User: The target is a 2Fe-2S ferredoxin from Marinobacterium.

Target sequence: MSQNKIVACKTHEVAPGQQKIVQLDRFSVGVFNLGGEFHALLNVCPHKGAALCEGPVCGTAAQTDERDFIYCKENALVRCAWHGWEFDIKSGEFLVDPSIKAKTFPVSVEGEDVVVHL

Starting nanobody: QVQLVESGGGSVQAGGSLRLSCVASGDTVSDYPIGWFRQAPGKEREGVAALYPIIDSTYYADSVKGRFTVSLDNAKNTVYLQMNSLKPEDTALYYCAARYLYTGGALDPSKYDYWGQGTQVTVSA

Structure prediction before any mutation:
């Protein structure tokens, strides 16, 4: 039976506010820990095809940049390194134009396993 | 294994248009990121346009943006590159390529695994 689930990592391998890049079959995937919730994005920026999930994350309690007051508390973002496009990690939506989306994958936590549903 | 064959190259005057075709066989082309690359004499191969079908995203080099369009015809298992407003600087051998991995670097030729043999495009002043 063809499987749609892959164990990407253990929960303790990704600290809150951090991400881990994993190769899941043909997909390069960023696994993000947002305050104990796990989310997954394809590591390809829809703008210019850069490695999206290797950019900085905004909205962790450890960050002290200018966006902490609104975006960082309610919407965690990842910023593409090439041109600074910011995408919501939960929805994949580009901040400026939500009709543009990075690819998201469903995630479940099964015991200590972070499981990505491809 | 996917195999790729380009066609549609030729000679055209500046300002003209050409449509390149990349026919895939051996596998379904929409399962792969597909890129168009070109190599002019004395230059390194460079990315021109790419299509990532699963995420429905297209990517273009700045030098061709607004002039070139990549598209996919699933029924014919074929990717097209529509090239409008051609310039002499577009003269090159054009390649279609596919890659297995869905990762960053859509226009990076070193990331692509399967290549066609190329089709020549010549744009005269």
């Amino acid at each position: 039976m063809s499987q749609n689930k892959i164990v990407a990592c253990k929960t303790h391998e990704v600290a809150p506010g951090q991400q881990k890049i994993v190769q899941l079959d043909r997909f390069s995937v960023g696994v993000f820990n947002l305050g104990g919730e796990f989310h997954a994005l394809l590591n390809v920026c829809p703008h210019k095809g850069a490695a999206l999930c290797e950019g900085p994350v905004c909205g962790t309690a450890a960050q002290t940049d200018e966006r902490d007051f609104i975006y960082c508390k309610e919407n965690a973002l990842v910023r593409c390194a090439w041109h600074g496009w910011e995408f919501d990690i939960k929805s994949g939506e580009f901040l400026v134009d939500p009709s543009i989306k990075a690819k998201t994958f469903p995630v479940s936590v099964e015991g200590e396993d972070v499981v990505v549903h491809l | 294994q996917v195999q790729l064959v380009e066609s549609g190259g030729g000679s055209v005057q500046a300002g003209g248009s050409l449509r390149l075709s990349c026919v895939a066989s051996g596998d379904t082309v929409s399962d792969y990121p597909i890129g168009w690359f070109r190599q002019a004499p004395g230059k390194e191969r460079e990315g021109v346009a790419a299509l990532y079908p699963i995420i429905d995203s297209t990517y273009y080099a700045d030098s061709v943006k607004g002039r070139f369009t990549v598209s996919l015809d699933n029924a014919k298992n074929t990717v097209y590159l529509q090239m409008n407003s051609l310039k002499p600087e577009d003269t090159a051998l054009y390649y279609c390529a596919a890659r297995y991995l869905y990762t960053g670097g859509a226009l990076d030729p070193s990331k692509y695994d399967y290549w066609g043999q190329g089709t020549q495009v010549t744009v005269s002043a």

All structures and changes in binding here are a computer model's predictions, not measurements.

Numbering each chain sequentially, what does p.Tyr59Arg/p.Tyr100Gly do to the nanobody? Tyr59 in CDR2 hydrogen-bonds to the target's Cys45 backbone and lies along Pro46 through Gly49. Tyr100 in CDR3 contacts the target's Asp25 and Arg26.

Reply: Predicted binding is much weaker, with no reliable pose. Arginine may be unwelcome near the target's Lys48, and glycine may loosen CDR3, but their effects cannot be separated.

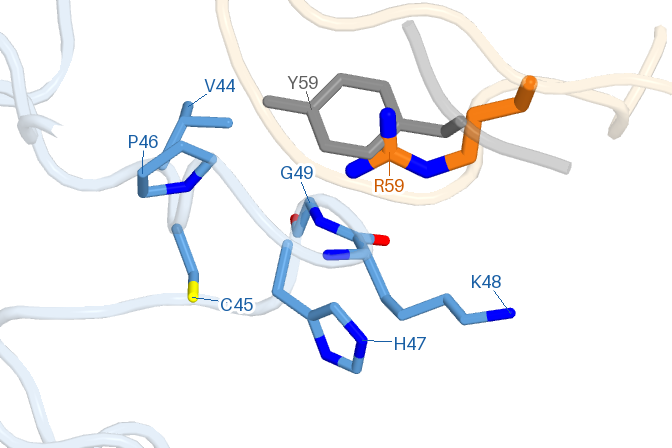
The p.Tyr59Arg substitution beside target Val44 through Gly49, with the old side chain gray, the new one orange and the target blue. Here and below, any dashes link polar atoms that lie close in one sampled model; some don't hold up in repeat predictions, and the text doesn't count them.

User: What about p.Leu101Ile? This CDR3 leucine rests against the target's Arg26.

Reply: Predicted binding is stronger, making this the best design so far. Ile101 keeps Arg26 and also reaches the target's Gln23. The binder's Tyr100 trades its Asp25 hydrogen bond for a backbone one to Arg26, and Thr103 now hydrogen-bonds to target Ser28. Branching closer to the backbone may settle the loop.

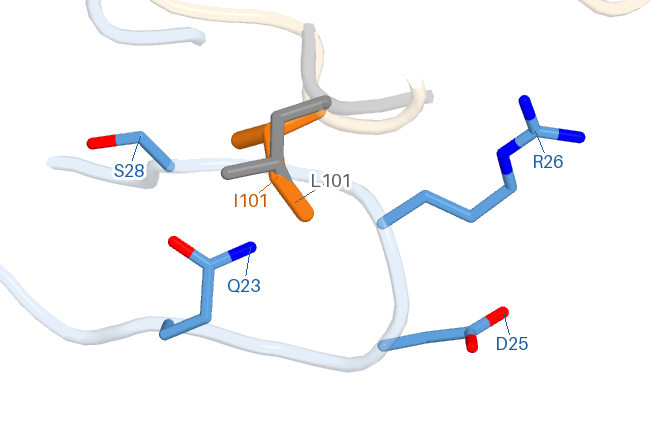
The p.Leu101Ile substitution with target Gln23, Asp25, Arg26 and Ser28.

User: Ile55 in CDR2 touches the target's Leu42 and Lys103. How does p.Ile55Asp fare?

Reply: The model cannot place this candidate reliably, and predicted binding is far weaker. Although aspartate could pair with lysine, Ile55 probably serves as a nonpolar contact, and a charge beside Leu42 would be costly to bury.

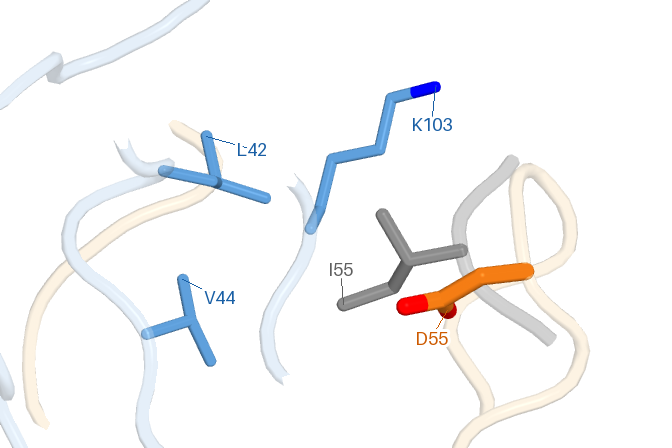
The p.Ile55Asp variant laid onto the earlier pose, near target Leu42, Val44 and Lys103.

User: And p.Tyr52Pro/p.Gly104Asp? Tyr52 in CDR2 leans on the target's Val44, while Gly104 in CDR3 shares a backbone hydrogen bond with target Asn43.

Reply: Predicted binding weakens sharply, and no trustworthy pose emerges. Proline could distort CDR2, and aspartate could crowd a close backbone approach. Either might be enough.

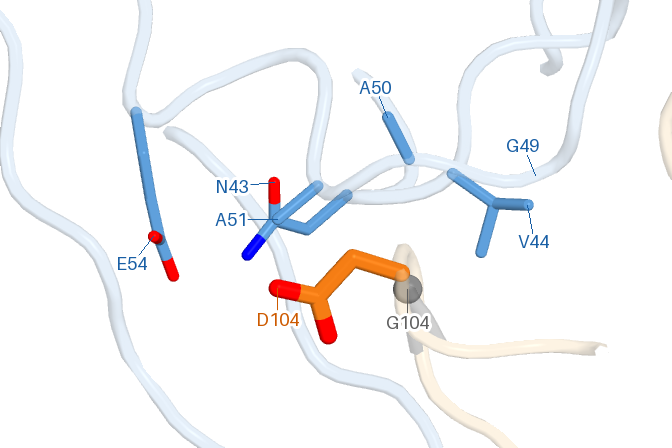
The p.Gly104Asp substitution laid onto the earlier pose, near target Asn43, Val44, Gly49 through Ala51 and Glu54.

User: Thr103 in CDR3 hydrogen-bonds to the target's Ser28. What happens with p.Thr103Asp?

Reply: It gives stronger predicted binding and joins Ile101 in the best design so far. Asp103 hydrogen-bonds to both Ser28 and Asn43 of the target. Bridging them apparently outweighs having the target's negative Glu54 nearby.

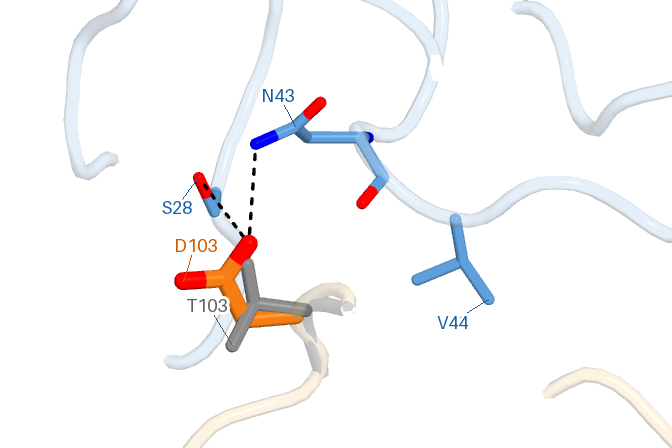
The p.Thr103Asp substitution with target Ser28, Asn43 and Val44.

User: What does p.Tyr52Arg do, replacing the ring against the target's Val44?

Reply: Predicted binding is much weaker. The nanobody adopts a different pose, with Arg52 forming a salt bridge to target Glu37. The nonpolar contact with Val44 probably helps hold the original arrangement.

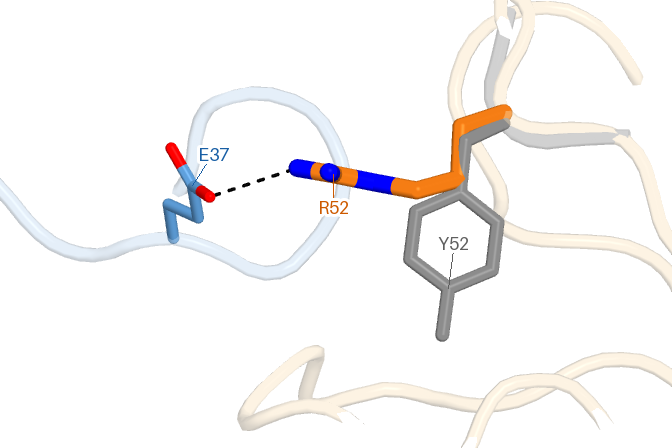
The p.Tyr52Arg substitution near target Glu37, with the old binder laid onto the new pose.

User: Consider p.Tyr102Phe/p.Gly104Leu. Tyr102 in CDR3 touches the target's Phe27 and makes backbone hydrogen bonds with Arg26 and Ser28. Gly104 bonds to target Asn43.

Reply: This candidate is far weaker in predicted binding. Phe102 keeps those contacts and adds target Leu42, but Leu104 loses the Asn43 bond and only grazes its surroundings. The binder's Asp103 also loses its hydrogen bond to Ser28. Crowding at 104 is the likelier cause, though the pair does not isolate it.

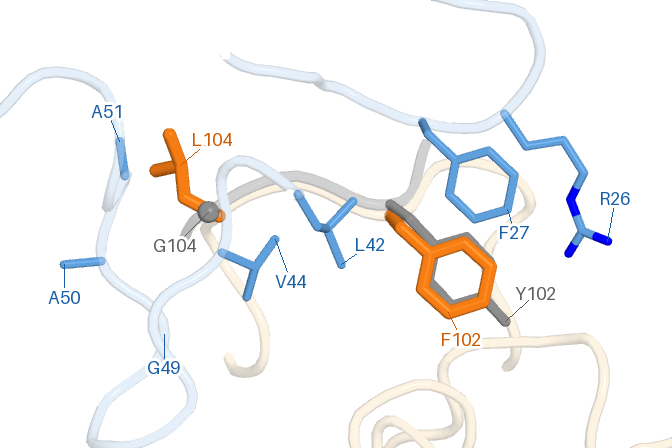
The p.Tyr102Phe/p.Gly104Leu substitutions with target Arg26, Phe27, Leu42, Val44 and Gly49 through Ala51.

User: Leu107 in CDR3 has no lasting contact with the target. What about p.Leu107Phe?

Reply: Predicted binding is essentially unchanged, so leucine stays. Phe107 merely brushes the target's Lys48, suggesting that this position is peripheral.

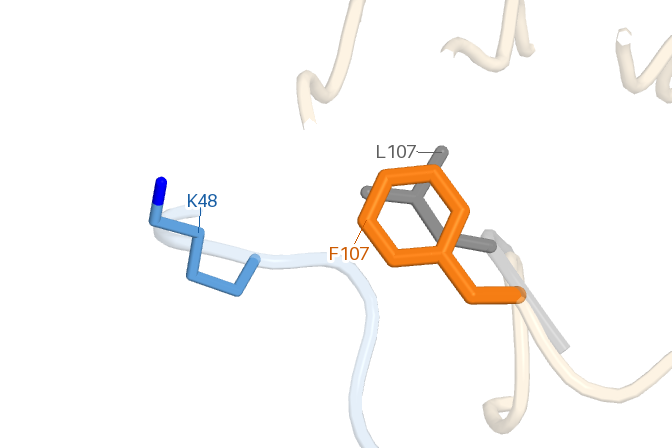
The p.Leu107Phe substitution near target Lys48.

User: How about p.Asp103Ser/p.Ala106Gly? Asp103 bridges the target's Ser28 and Asn43. Ala106 in CDR3 sits against target Gly49 and hydrogen-bonds to its backbone.

Reply: Together they weaken predicted binding. Ser103 makes neither hydrogen bond, and Gly106 hardly meets Gly49. Both smaller residues give up contacts, so either or both may be responsible.

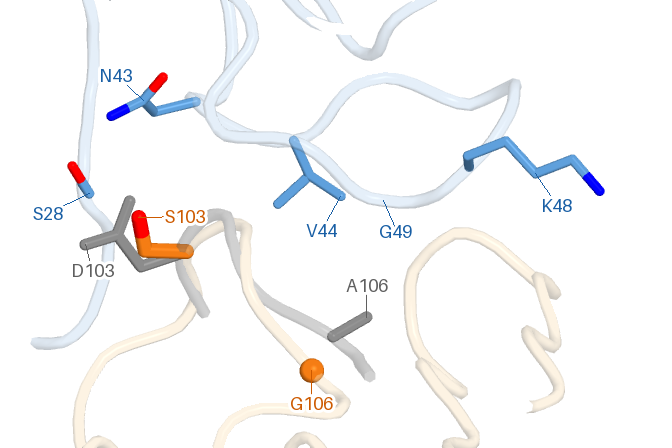
The p.Asp103Ser/p.Ala106Gly substitutions with target Ser28, Asn43, Val44, Lys48 and Gly49.

User: What if that alanine against the target's Gly49 grows, with p.Ala106Tyr?

Reply: Much weaker binding is predicted. Tyr106 contacts target Lys48 and Gly49 and hydrogen-bonds to the Lys48 backbone, but the backbone bond to Gly49 disappears. So do the hydrogen bonds from binder Tyr60 to Lys48 and from Asp103 to Ser28. The bulky ring seems to unseat its neighbors.

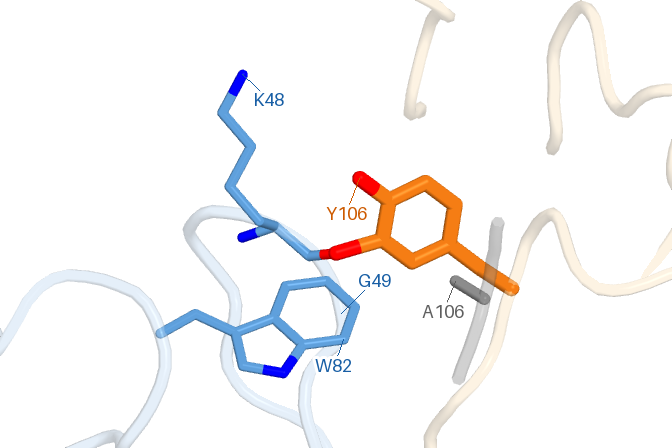
The p.Ala106Tyr substitution with target Lys48, Gly49 and Trp82.

User: And p.Tyr32Trp/p.Tyr59Phe? Tyr32 in CDR1 skims the target's Arg26, and Tyr59 now lies against target Pro46, Lys48 and Gly49.

Reply: Predicted binding becomes stronger, and both substitutions enter the best design so far. Trp32 still only skims Arg26, while Phe59 keeps its predecessor's contacts and adds target Val44. Losing the hydroxyl may improve the ring's fit, but neither substitution can take sole credit.

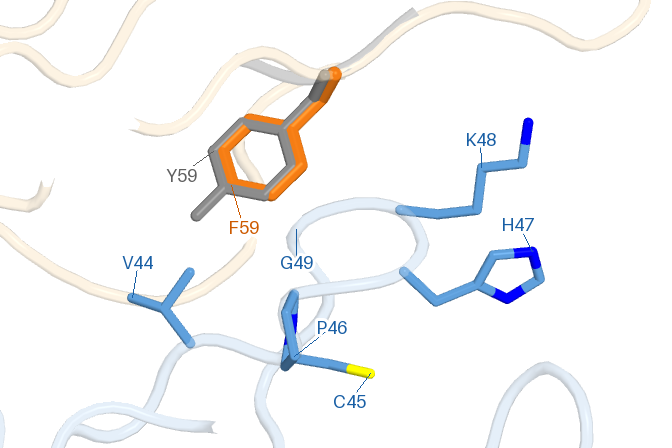
The p.Tyr59Phe substitution with target Val44 through Gly49.

User: What about p.Phe59His/p.Ile101Ala? Phe59 covers the target's Val44, Pro46, Lys48 and Gly49, and Ile101 meets its Gln23 and Arg26.

Reply: The pair makes predicted binding far weaker. His59 gains a hydrogen bond to the Gly49 backbone but loses Val44, and Ala101 scarcely reaches either partner. Lost packing at both sites plausibly outweighs the new bond.

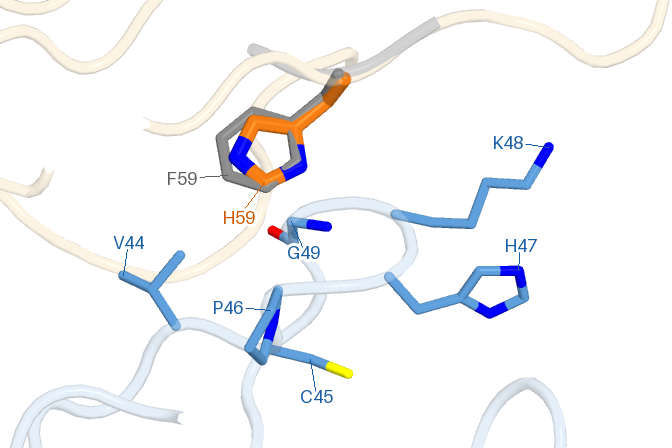
The p.Phe59His substitution with target Val44 through Gly49.

User: Tyr100 lies against the target's Arg26 and bonds to it through the backbone. How does p.Tyr100Lys compare?

Reply: Predicted binding stays about level, and tyrosine is kept. Lys100 makes only glancing contact with Arg26, so the tyrosine's interactions there appear dispensable.

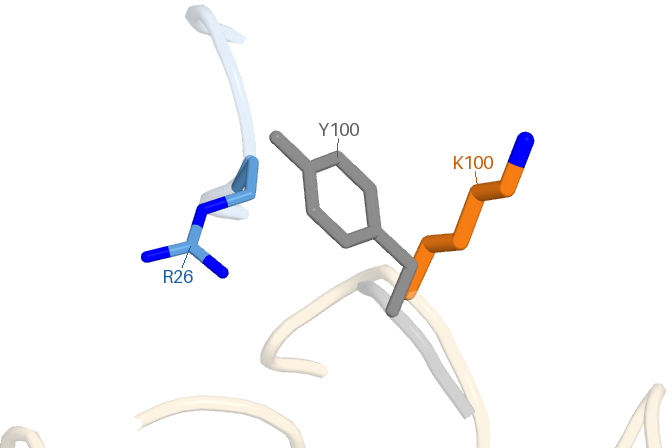
The p.Tyr100Lys substitution beside target Arg26.

User: And p.Tyr102Ala, where the ring meets the target's Phe27 and the backbone pairs with Arg26 and Ser28?

Reply: Here predicted binding is weaker. Ala102 preserves both backbone hydrogen bonds but loses Phe27, which suggests that the aromatic contact makes its own contribution.

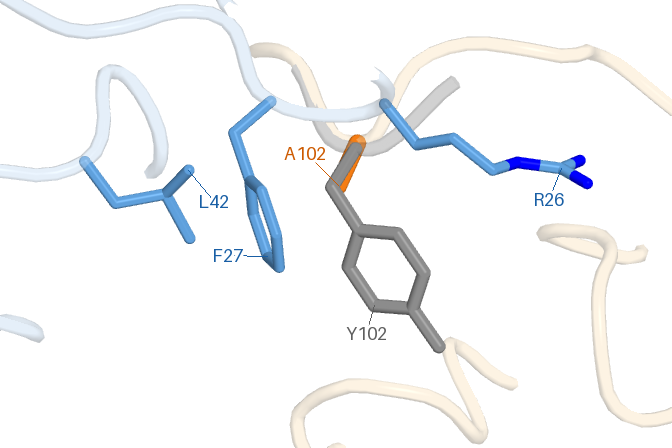
The p.Tyr102Ala substitution with target Arg26, Phe27 and Leu42.

User: What comes of p.Tyr52Val/p.Ile101Leu? Tyr52 touches the target's Val44, and Ile101 its Gln23 and Arg26.

Reply: The result is much weaker predicted binding. Leu101 keeps both partners, but Val52 makes no consistent contact. The binder's Ile55 also loses target Leu42, and Phe59 loses Val44. Valine may be too short to support this cluster, although the return to leucine, less favorable earlier, may contribute.

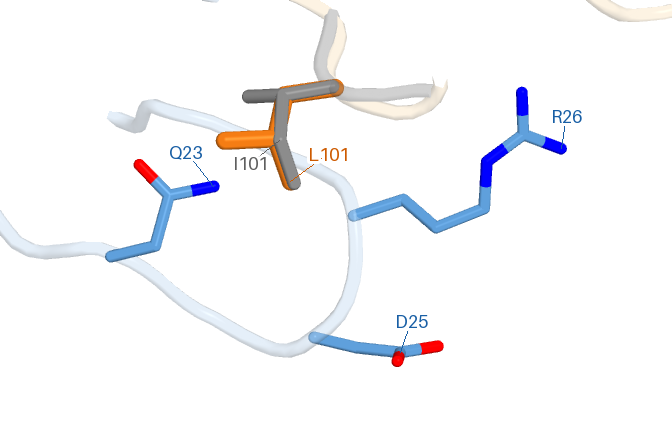
The p.Ile101Leu substitution with target Gln23, Asp25 and Arg26.

User: What does p.Tyr100Gln do to the ring and backbone contacts with the target's Arg26?

Reply: There is no appreciable change in predicted binding, so Tyr100 remains. Gln100 keeps the backbone hydrogen bond without the ring's contact. Like lysine, it suggests a tolerant position.

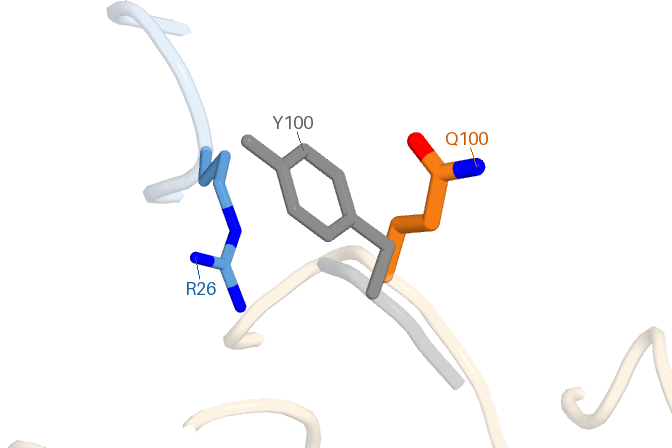
The p.Tyr100Gln substitution beside target Arg26.

User: Which design is best overall, and what does this target want?

Reply: The best carries p.Tyr32Trp/p.Tyr59Phe/p.Leu101Ile/p.Thr103Asp. Its interface is modelled confidently, and its predicted binding is much stronger than the starting nanobody's.

Final sequence: QVQLVESGGGSVQAGGSLRLSCVASGDTVSDWPIGWFRQAPGKEREGVAALYPIIDSTFYADSVKGRFTVSLDNAKNTVYLQMNSLKPEDTALYYCAARYIYDGGALDPSKYDYWGQGTQVTVSA

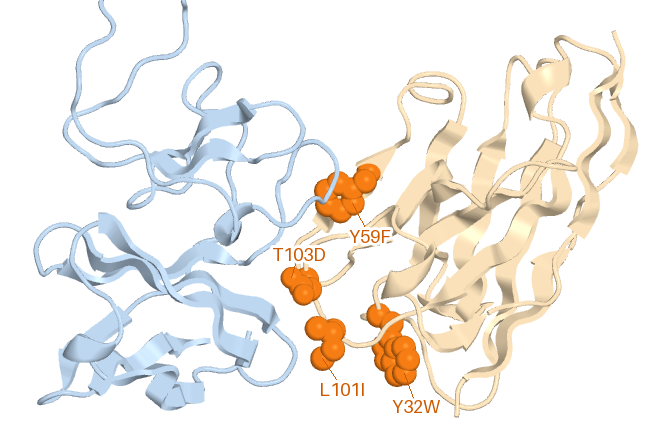
The final complex, with the target pale blue, the binder pale orange and the substituted side chains as orange spheres.

The predictions favor a CDR3 whose backbone lies close to the target, hydrogen-bonding to Arg26, Ser28, Asn43 and Gly49. Within that loop they favor isoleucine at 101 against Gln23 and Arg26, an aromatic ring at 102 against Phe27, and aspartate at 103 between Ser28 and Asn43. Small residues appear to suit 104 through 106, while 100 and 107 tolerate the alternatives tried singly.

In CDR2, they favor nonpolar contact: Tyr52 against the target's Val44, Ile55 against Leu42 and Lys103, and a ring at 59 along the Val44 to Gly49 loop, with Phe59 accompanied by Trp32 in the best design. They argue against charge at 52 or 55, bulk at 106 and probably 104, and shrinking the side chains that supply the packing. A new hydrogen bond or salt bridge seems a poor trade when it displaces that close fit.